# Editing a nanobody against a bacterial polyketide cyclase

Our target was a bacterial polyketide cyclase: MMQFEEQIVIAAPPEKVFALYENVTAWSSWDPDVKTSSIEGSFSSGASGSLQPSSGPKAKIKFTEVMPNRSFTVETKLPLCVMRFEHELTLLPSGTNAKHRVTFQGLLSSFFGRVIGSQIRKGLPNTLQGLKRAAEHQS

We started from this nanobody: QLQLVESGGGLVQAGGSMRLSCAASGSISGYVMGWHRQAPGKQRELVAAIYGTKIYYDDSVKGRFTISRDNTKNTVYLQMNSLKVEDTAVYYCARFDFSRRRFSYWGQGTQVTVSS

Here is the predicted structure of the unmutated complex.
């Protein structure tokens, strides 16, 4: 199993940050690595959706864990490998700590972690900066 | 041109055992090799895969099937024990294509029929 993790402190309450996660079709407005994104139905565990990264093909995604204002996880399947994108918000006196973690699990996790993971790892800080700017701008 | 030829299929009673072989015309060392199956009216599904020392099994066959390989003979095996009627399918050997990121090299398949 391979994983990459980054975090950032955001001067906004978790509810404002989480509202940006819930608006799936608008993810491209703050995440520079997203070209298009969609969800079928409610923002809840078990929901299906799609995501097209800035560079690469559209992929099916599944929301496997959703805890309002606290966390959510998105999975996408690769051959013999599952990628998970975990998002966790922690309340701070000064606002919110947002943690994003990407994991690769399965027989080909080392392969996909090498060929895809370096680009995803580079994008994590940029995604978090975009999230921070969006959440703080609307305060 | 990689060629994969499955053998060892046939008719077997439920509870029985069978071993499938997949002979490759080229090296399998350093590649992901897999067994897929397709039951009548169903989609082809990955049953087991082997890559170096790493092994994958579908939940429906864990504890009953064992994948193995002999790199010197360029052969992959599937030992199937405690066979069930629902294991009835055509079984295909395949090699993963890293550049296409999918299984791309397929054998013609061997029929396994499990009778009650």
């Amino acid at each position: 199993m391979m994983q990459f993790e980054e975090q950032i402190v955001i001067a906004a309450p978790p509810e404002k940050v989480f509202a940006l996660y819930e608006n799936v079709t608008a993810w491209s407005s703050w995440d520079p690595d997203v070209k298009t994104s969609s969800i079928e139905g409610s923002f809840s565990s078990g929901a299906s959706g799609s995501l097209q990264p800035s560079s690469g093909p559209k992929a099916k995604i599944k929301f496997t864990e959703v805890m309002p204002n606290r966390s959510f996880t998105v999975e996408t399947k690769l051959p013999l490998c599952v990628m998970r994108f975990e998002h966790e918000l922690t309340l701070l006196p000064s606002g919110t700590n947002a943690k994003h973690r990407v994991t690769f699990q399965g027989l080909l996790s080392s392969f996909f972690g090498r060929v895809i993971g370096s680009q995803i790892r580079k994008g994590l800080p940029n995604t978090l900066q975009g999230l921070k700017r969006a959440a703080e701008h609307q305060s | 041109q990689l060629q994969l030829v499955e053998s060892g299929g046939g008719l077997v009673q439920a509870g029985g055992s069978m071993r499938l072989s997949c002979a490759a015309s080229g090296s399998i060392s350093g590649y992901v090799m897999g067994w897929h199956r397709q039951a009548p009216g169903k989609q082809r599904e990955l049953v087991a895969a082997i890559y170096g020392t790493k092994i994958y099994y579908d939940d429906s066959v864990k504890g009953r099937f064992t994948i193995s390989r002999d790199n010197t003979k360029n052969t992959v095996y599937l030992q199937m024990n405690s066979l069930k009627v629902e294991d009835t399918a055509v079984y295909y050997c395949a090699r993963f294509d890293f550049s296409r990121r999918r299984f791309s090299y397929w054998g013609q398949g061997t029929q396994v029929t499990v009778s009650s």

Every structure and every effect on binding that follows came from computation, with nothing measured in an experiment.

## Y51R+I55L+R101G

With Y51R+I55L+R101G on the binder, predicted binding fell far below that of the start. The binder's Y51, in CDR2, had rested on target L107 and L108, I55 had grazed target L107, and R101, in CDR3, had lain against target F112. The mutant could not be placed reliably, and we could not blame any single edit. The starting sequence remained the working design.

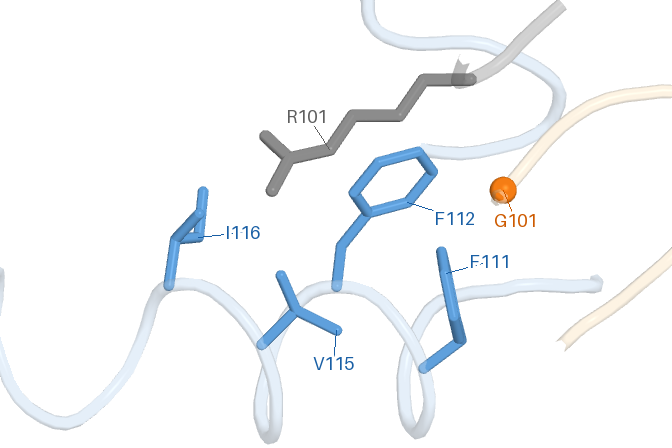
R101G is shown near target F111, F112, V115 and I116, with the old side chain gray, the new one orange and the target's residues blue. The close-ups each come from a single predicted structure, whose polar contacts are dashed; the text follows the consensus of the predictions, so the two can differ.

## K54N

Once K54N was present, the binder's predicted hold loosened sharply. This CDR2 lysine had leaned on target L107, and the mutant had no dependable pose. Lysine carries a long hydrocarbon stem beneath its charge, so the shorter, polar asparagine may have been a poorer partner for a leucine.

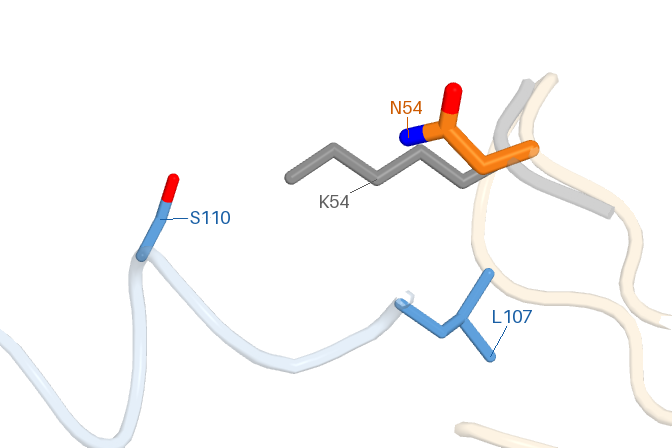
K54N is shown beside target L107 and S110.

## F96Y

The computed call for F96Y was binding far down. In CDR3, F96 had sat against target P79 and L108. Tyrosine added only a hydroxyl, yet no convincing complex emerged. Perhaps that nonpolar spot offered the hydroxyl neither room nor a hydrogen-bond partner.

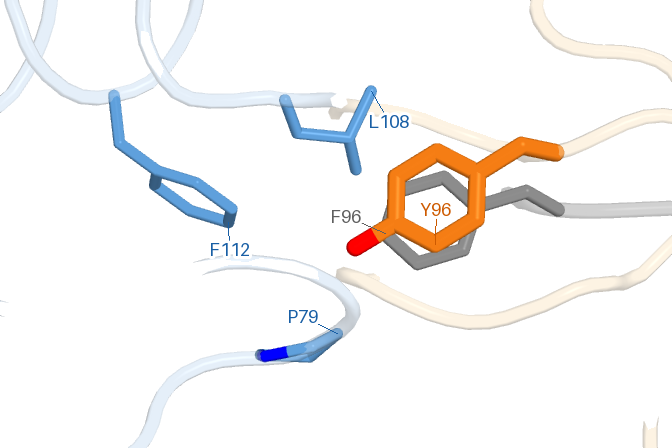
F96Y is shown with target P79, L108 and F112.

## F96I+R100S+R101L

With F96I+R100S+R101L on the binder, predicted binding rose. Within CDR3, I96 kept target P79 and traded L108 for F111 and F112. Where R101 had met only target F112, L101 also reached L78 and I116, a greasy cluster that plausibly suited leucine. Position 100 made no lasting contact before or after.

The whole binder shifted, too. Its V32 and Y51 picked up target F111, and Y51 left target L107 and formed a hydrogen bond to target R114. Binder A49 and F103 lost their packing against target L80. We could not divide the credit among the edits, and all three went into the working design.

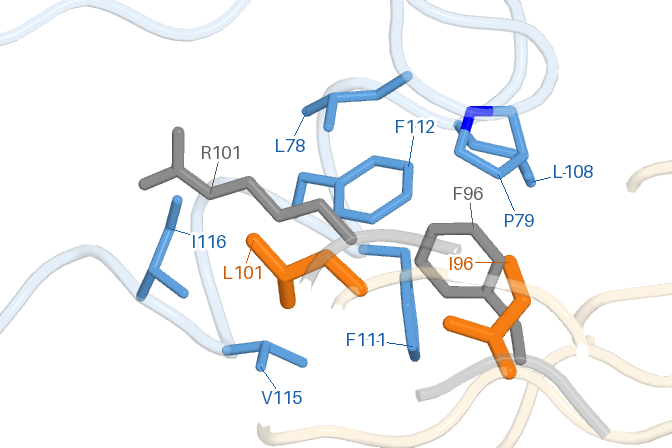
R101L and F96I are shown with target L78, P79, F111, F112 and I116, the old binder laid onto the new pose.

## A49D+Y51L+R102I

Once A49D+Y51L+R102I was present, the modelled hold became much looser, with no trustworthy pose. Leucine removed the ring that binder Y51 had set against target L108 and F111, and could not replace its hydrogen bond to R114. Aspartate put a charge where binder A49 had skimmed target L80, while binder R102 had rested on target P79. Any of these changes could have hurt.

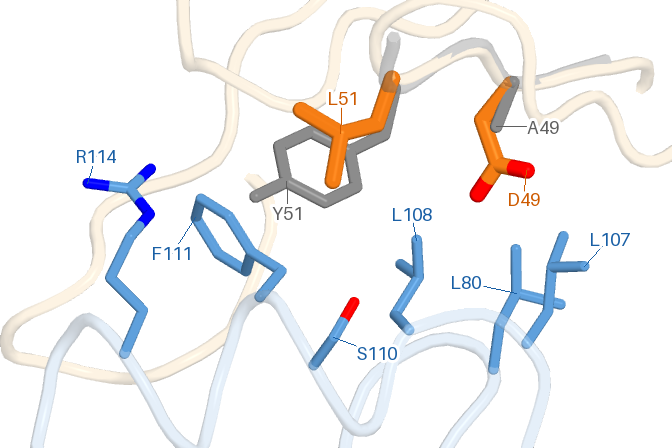
Y51L and A49D are shown near target L80, L108, F111 and R114, the mutant laid onto the earlier design's pose.

## Y56H

For Y56H, the prediction was binding down. Both rings at this CDR2 position lay against target L80, so the contacts did not explain the loss. Histidine, smaller and more polar, may simply have covered the leucine less well.

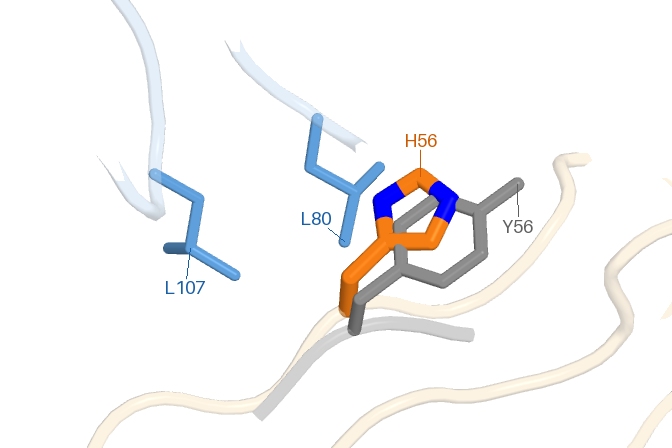
Y56H is shown beside target L80 and L107.

## V32I

V32I on the binder sent predicted binding far below the working design. In CDR1, V32 had nestled against target L108 and F111. Isoleucine was also hydrophobic and only a carbon larger, yet the pose became uncertain, which suggested there was little room to spare.

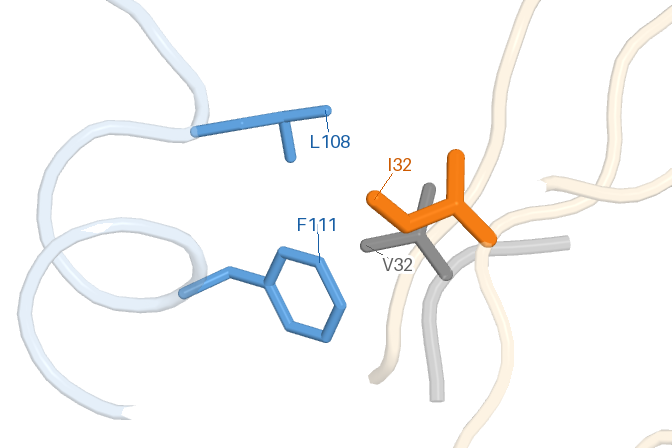
V32I is shown with target L108 and F111.

## F98S+L101K+R102K

With F98S+L101K+R102K in place, the expected grip weakened greatly, and no clear pose remained. In CDR3, F98 had covered target F111 and V115, L101 had met target L78, F112 and I116, and R102 had touched target P79. Offering serine and lysine to those hydrophobic surfaces was the likely trouble, though the edits came together.

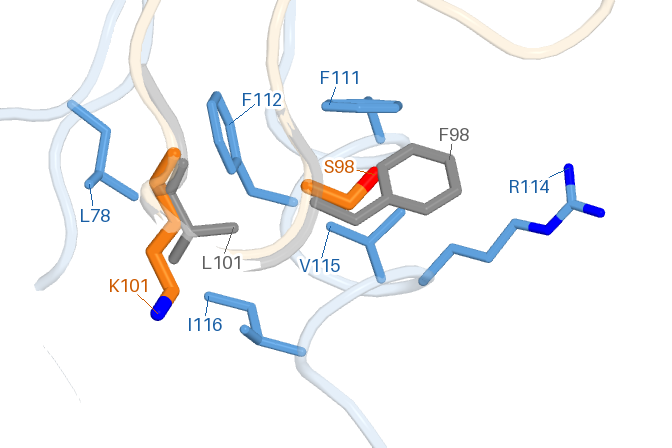
L101K and F98S are shown with target L78, F111, F112, V115 and I116.

## L101R

The call for L101R was a large predicted drop. Notice that this restored the original arginine while leaving binder I96 and S100 alone, and the mutant could no longer be placed with confidence. So leucine mattered in this background, probably because it sat among target L78, F112 and I116 without bringing a charge.

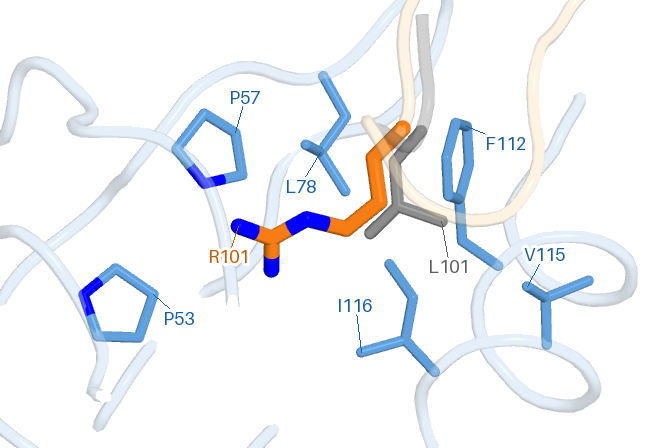
L101R is shown among target P57, L78, F112 and I116.

## Y56F

With Y56F on the binder, computed binding went down. Phenylalanine still lay against target L80, leaving the contacts with no explanation to offer. Since histidine had also fallen short, tyrosine's particular pairing of ring and hydroxyl seemed to help.

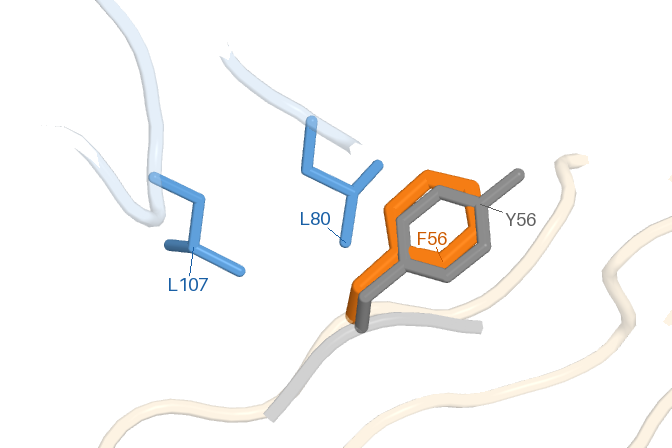
Y56F is shown beside target L80 and L107.

## F103S

Once F103S was present, the predicted hold loosened greatly. Since the shift in pose, this CDR3 phenylalanine had rested on target P79. Aromatic rings pair well with proline, and losing that surface to a small polar serine may be why the mutant found no reliable placement.

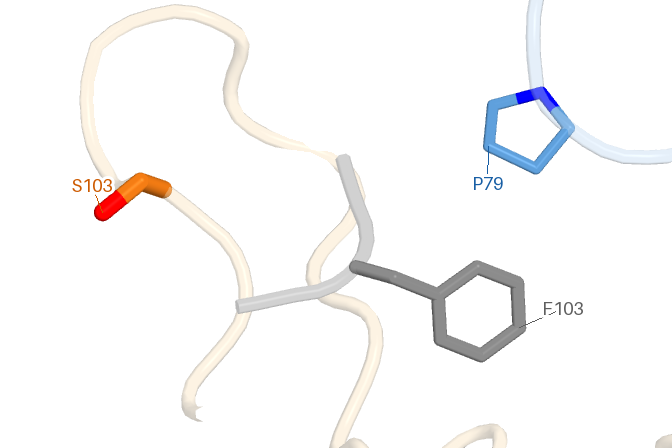
F103S is shown with target P79, the mutant laid onto the earlier design's pose.

## Y51S+Y56M+I96V

The modelled verdict on Y51S+Y56M+I96V was binding far down, with the pose unresolved. Binder Y51 had engaged target L108, F111 and R114, Y56 had covered target L80, and I96 had met target P79, F111 and F112. Removing both rings and trimming the isoleucine probably took away too much packing at once.

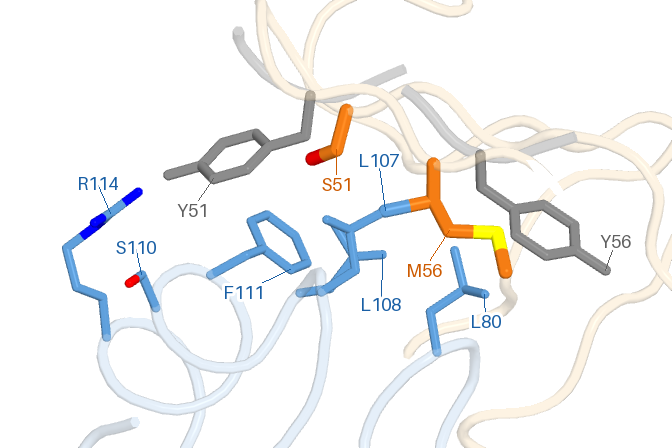
Y51S and Y56M are shown with target L80, L108, F111 and R114.

## Y31G+K54R+I55A

Y31G+K54R+I55A on the binder lowered predicted binding steeply. Here we had a pose to inspect. R54 kept the lysine's hydrogen bond to target S110 but lost its packing against L107, hinting that charge and hydrogen bonding were not the lysine's whole job. However, binder position 31 also lost its light touch on target F111, and binder R102 its packing against target P79, so the cause stayed uncertain. Position 55 grazed target L107 either way.

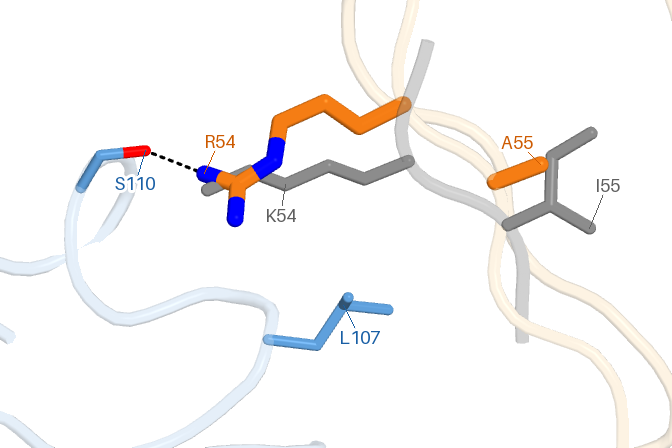
K54R and I55A are shown beside target L107 and S110.

## F98V

With F98V present, the binder's predicted hold tightened. The phenylalanine had spanned target F111 and V115, whereas valine kept only V115, and binder R102 eased off target P79. Those losses did not explain a gain. Perhaps a compact side chain that was still hydrophobic let CDR3 settle more comfortably. F98V joined the working design.

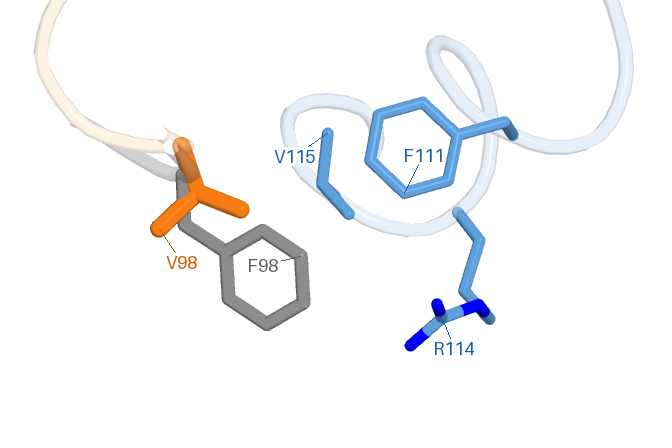
F98V is shown with target F111, R114 and V115.

## G30Y+Y56F+S99F

For G30Y+Y56F+S99F, the computed call was binding far down, without a credible pose. The backbone of binder G30, in CDR1, had hydrogen-bonded to target R114, and tyrosine may have disfavored the shape that required. Binder S99, which had only brushed target P57, became bulky, and Y56F, against target L80, had already hurt on its own.

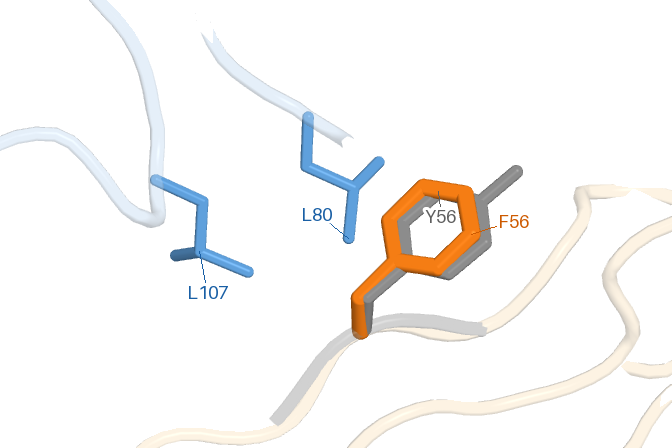
Y56F is shown near target L80 and L107, the mutant laid onto the earlier design's pose.

## K54N+Y56H+R102K

With K54N+Y56H+R102K on the binder, expected binding fell a long way. N54 lost both the lysine's packing against target L107 and its hydrogen bond to S110, plausibly for lack of reach. H56 kept target L80 and added L107, while position 102 went from brushing target P57 and P79 to brushing only P79. The result agreed with the earlier losses from K54N and Y56H separately.

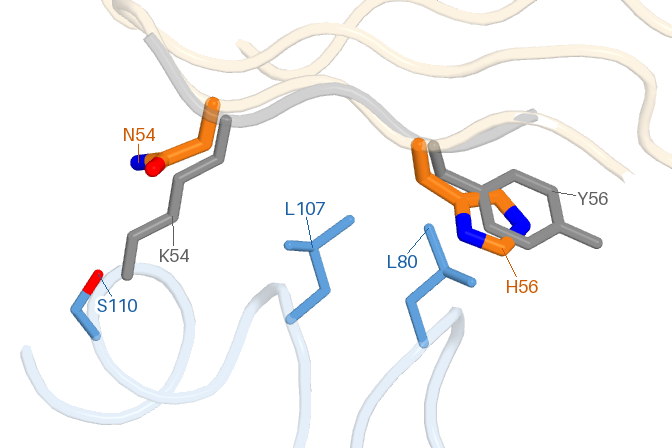
Y56H and K54N are shown with target L80, L107 and S110.

## V32L+L101R+F103W

Once V32L+L101R+F103W was present, the modelled hold was far weaker. L32 kept target L108 but lost F111, W103 only skimmed target P79, and binder G30 lost its backbone hydrogen bond to target R114. The larger side chains may have disturbed the fit. R101 still met target P57, L78, F112 and I116, as leucine had, though the same neighbors need not have suited a charged residue. The working design stayed as it was.

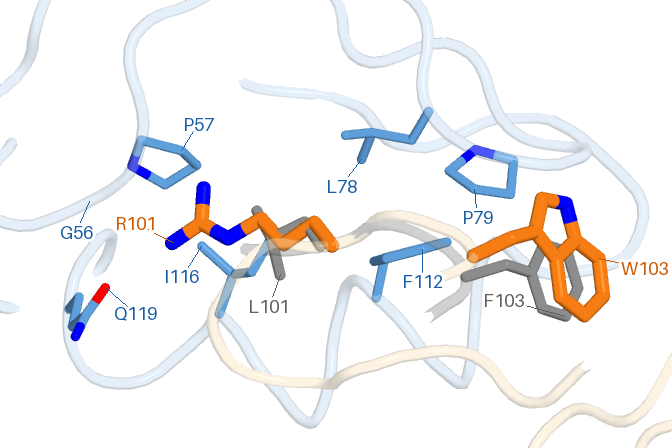
L101R and F103W are shown with target P57, L78, P79, F112 and I116.

## The final design: F96I+F98V+R100S+R101L

The best design overall differed from the start only in CDR3. It was predicted to bind far better, with a confidently modelled interface.

Its sequence was: QLQLVESGGGLVQAGGSMRLSCAASGSISGYVMGWHRQAPGKQRELVAAIYGTKIYYDDSVKGRFTISRDNTKNTVYLQMNSLKVEDTAVYYCARIDVSSLRFSYWGQGTQVTVSS

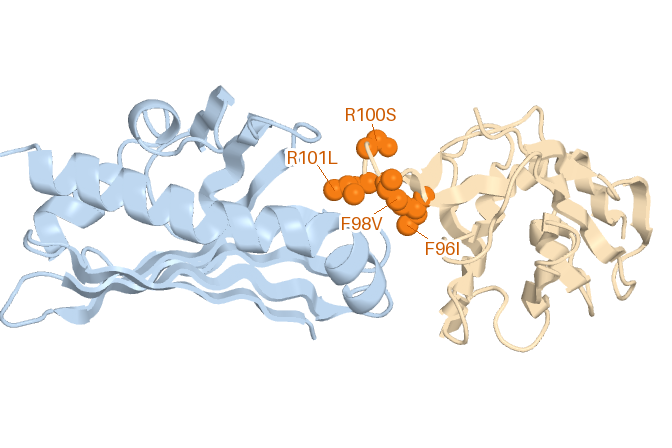
The whole final complex is shown with the target pale blue, the binder pale orange and the side chains that differ from the start as orange spheres.

So what did this target want? The predictions favored a closely fitted, mostly hydrophobic surface, with aliphatic side chains in CDR3. Binder I96 sat on target P79, F111 and F112, V98 on target V115, and L101 among target P57, L78, F112 and I116. Single edits supported valine over phenylalanine at 98 and leucine over arginine at 101, whereas I96 and S100 were never isolated.

Around that core, the predictions favored keeping a small valine at binder position 32 and aromatic rings at Y51, Y56 and F103, which together covered target P79, L80, L108 and F111. They also favored the long K54, reaching target L107 and S110. The hydrogen bonds from binder Y51 and the G30 backbone to target R114 looked worth preserving, though only combined edits tested them.

The changes the predictions disfavored on the binder were a positive charge at 101, extra bulk at 32, tyrosine at 96, short polar residues at 54 or 103, and even close substitutes for tyrosine at 56.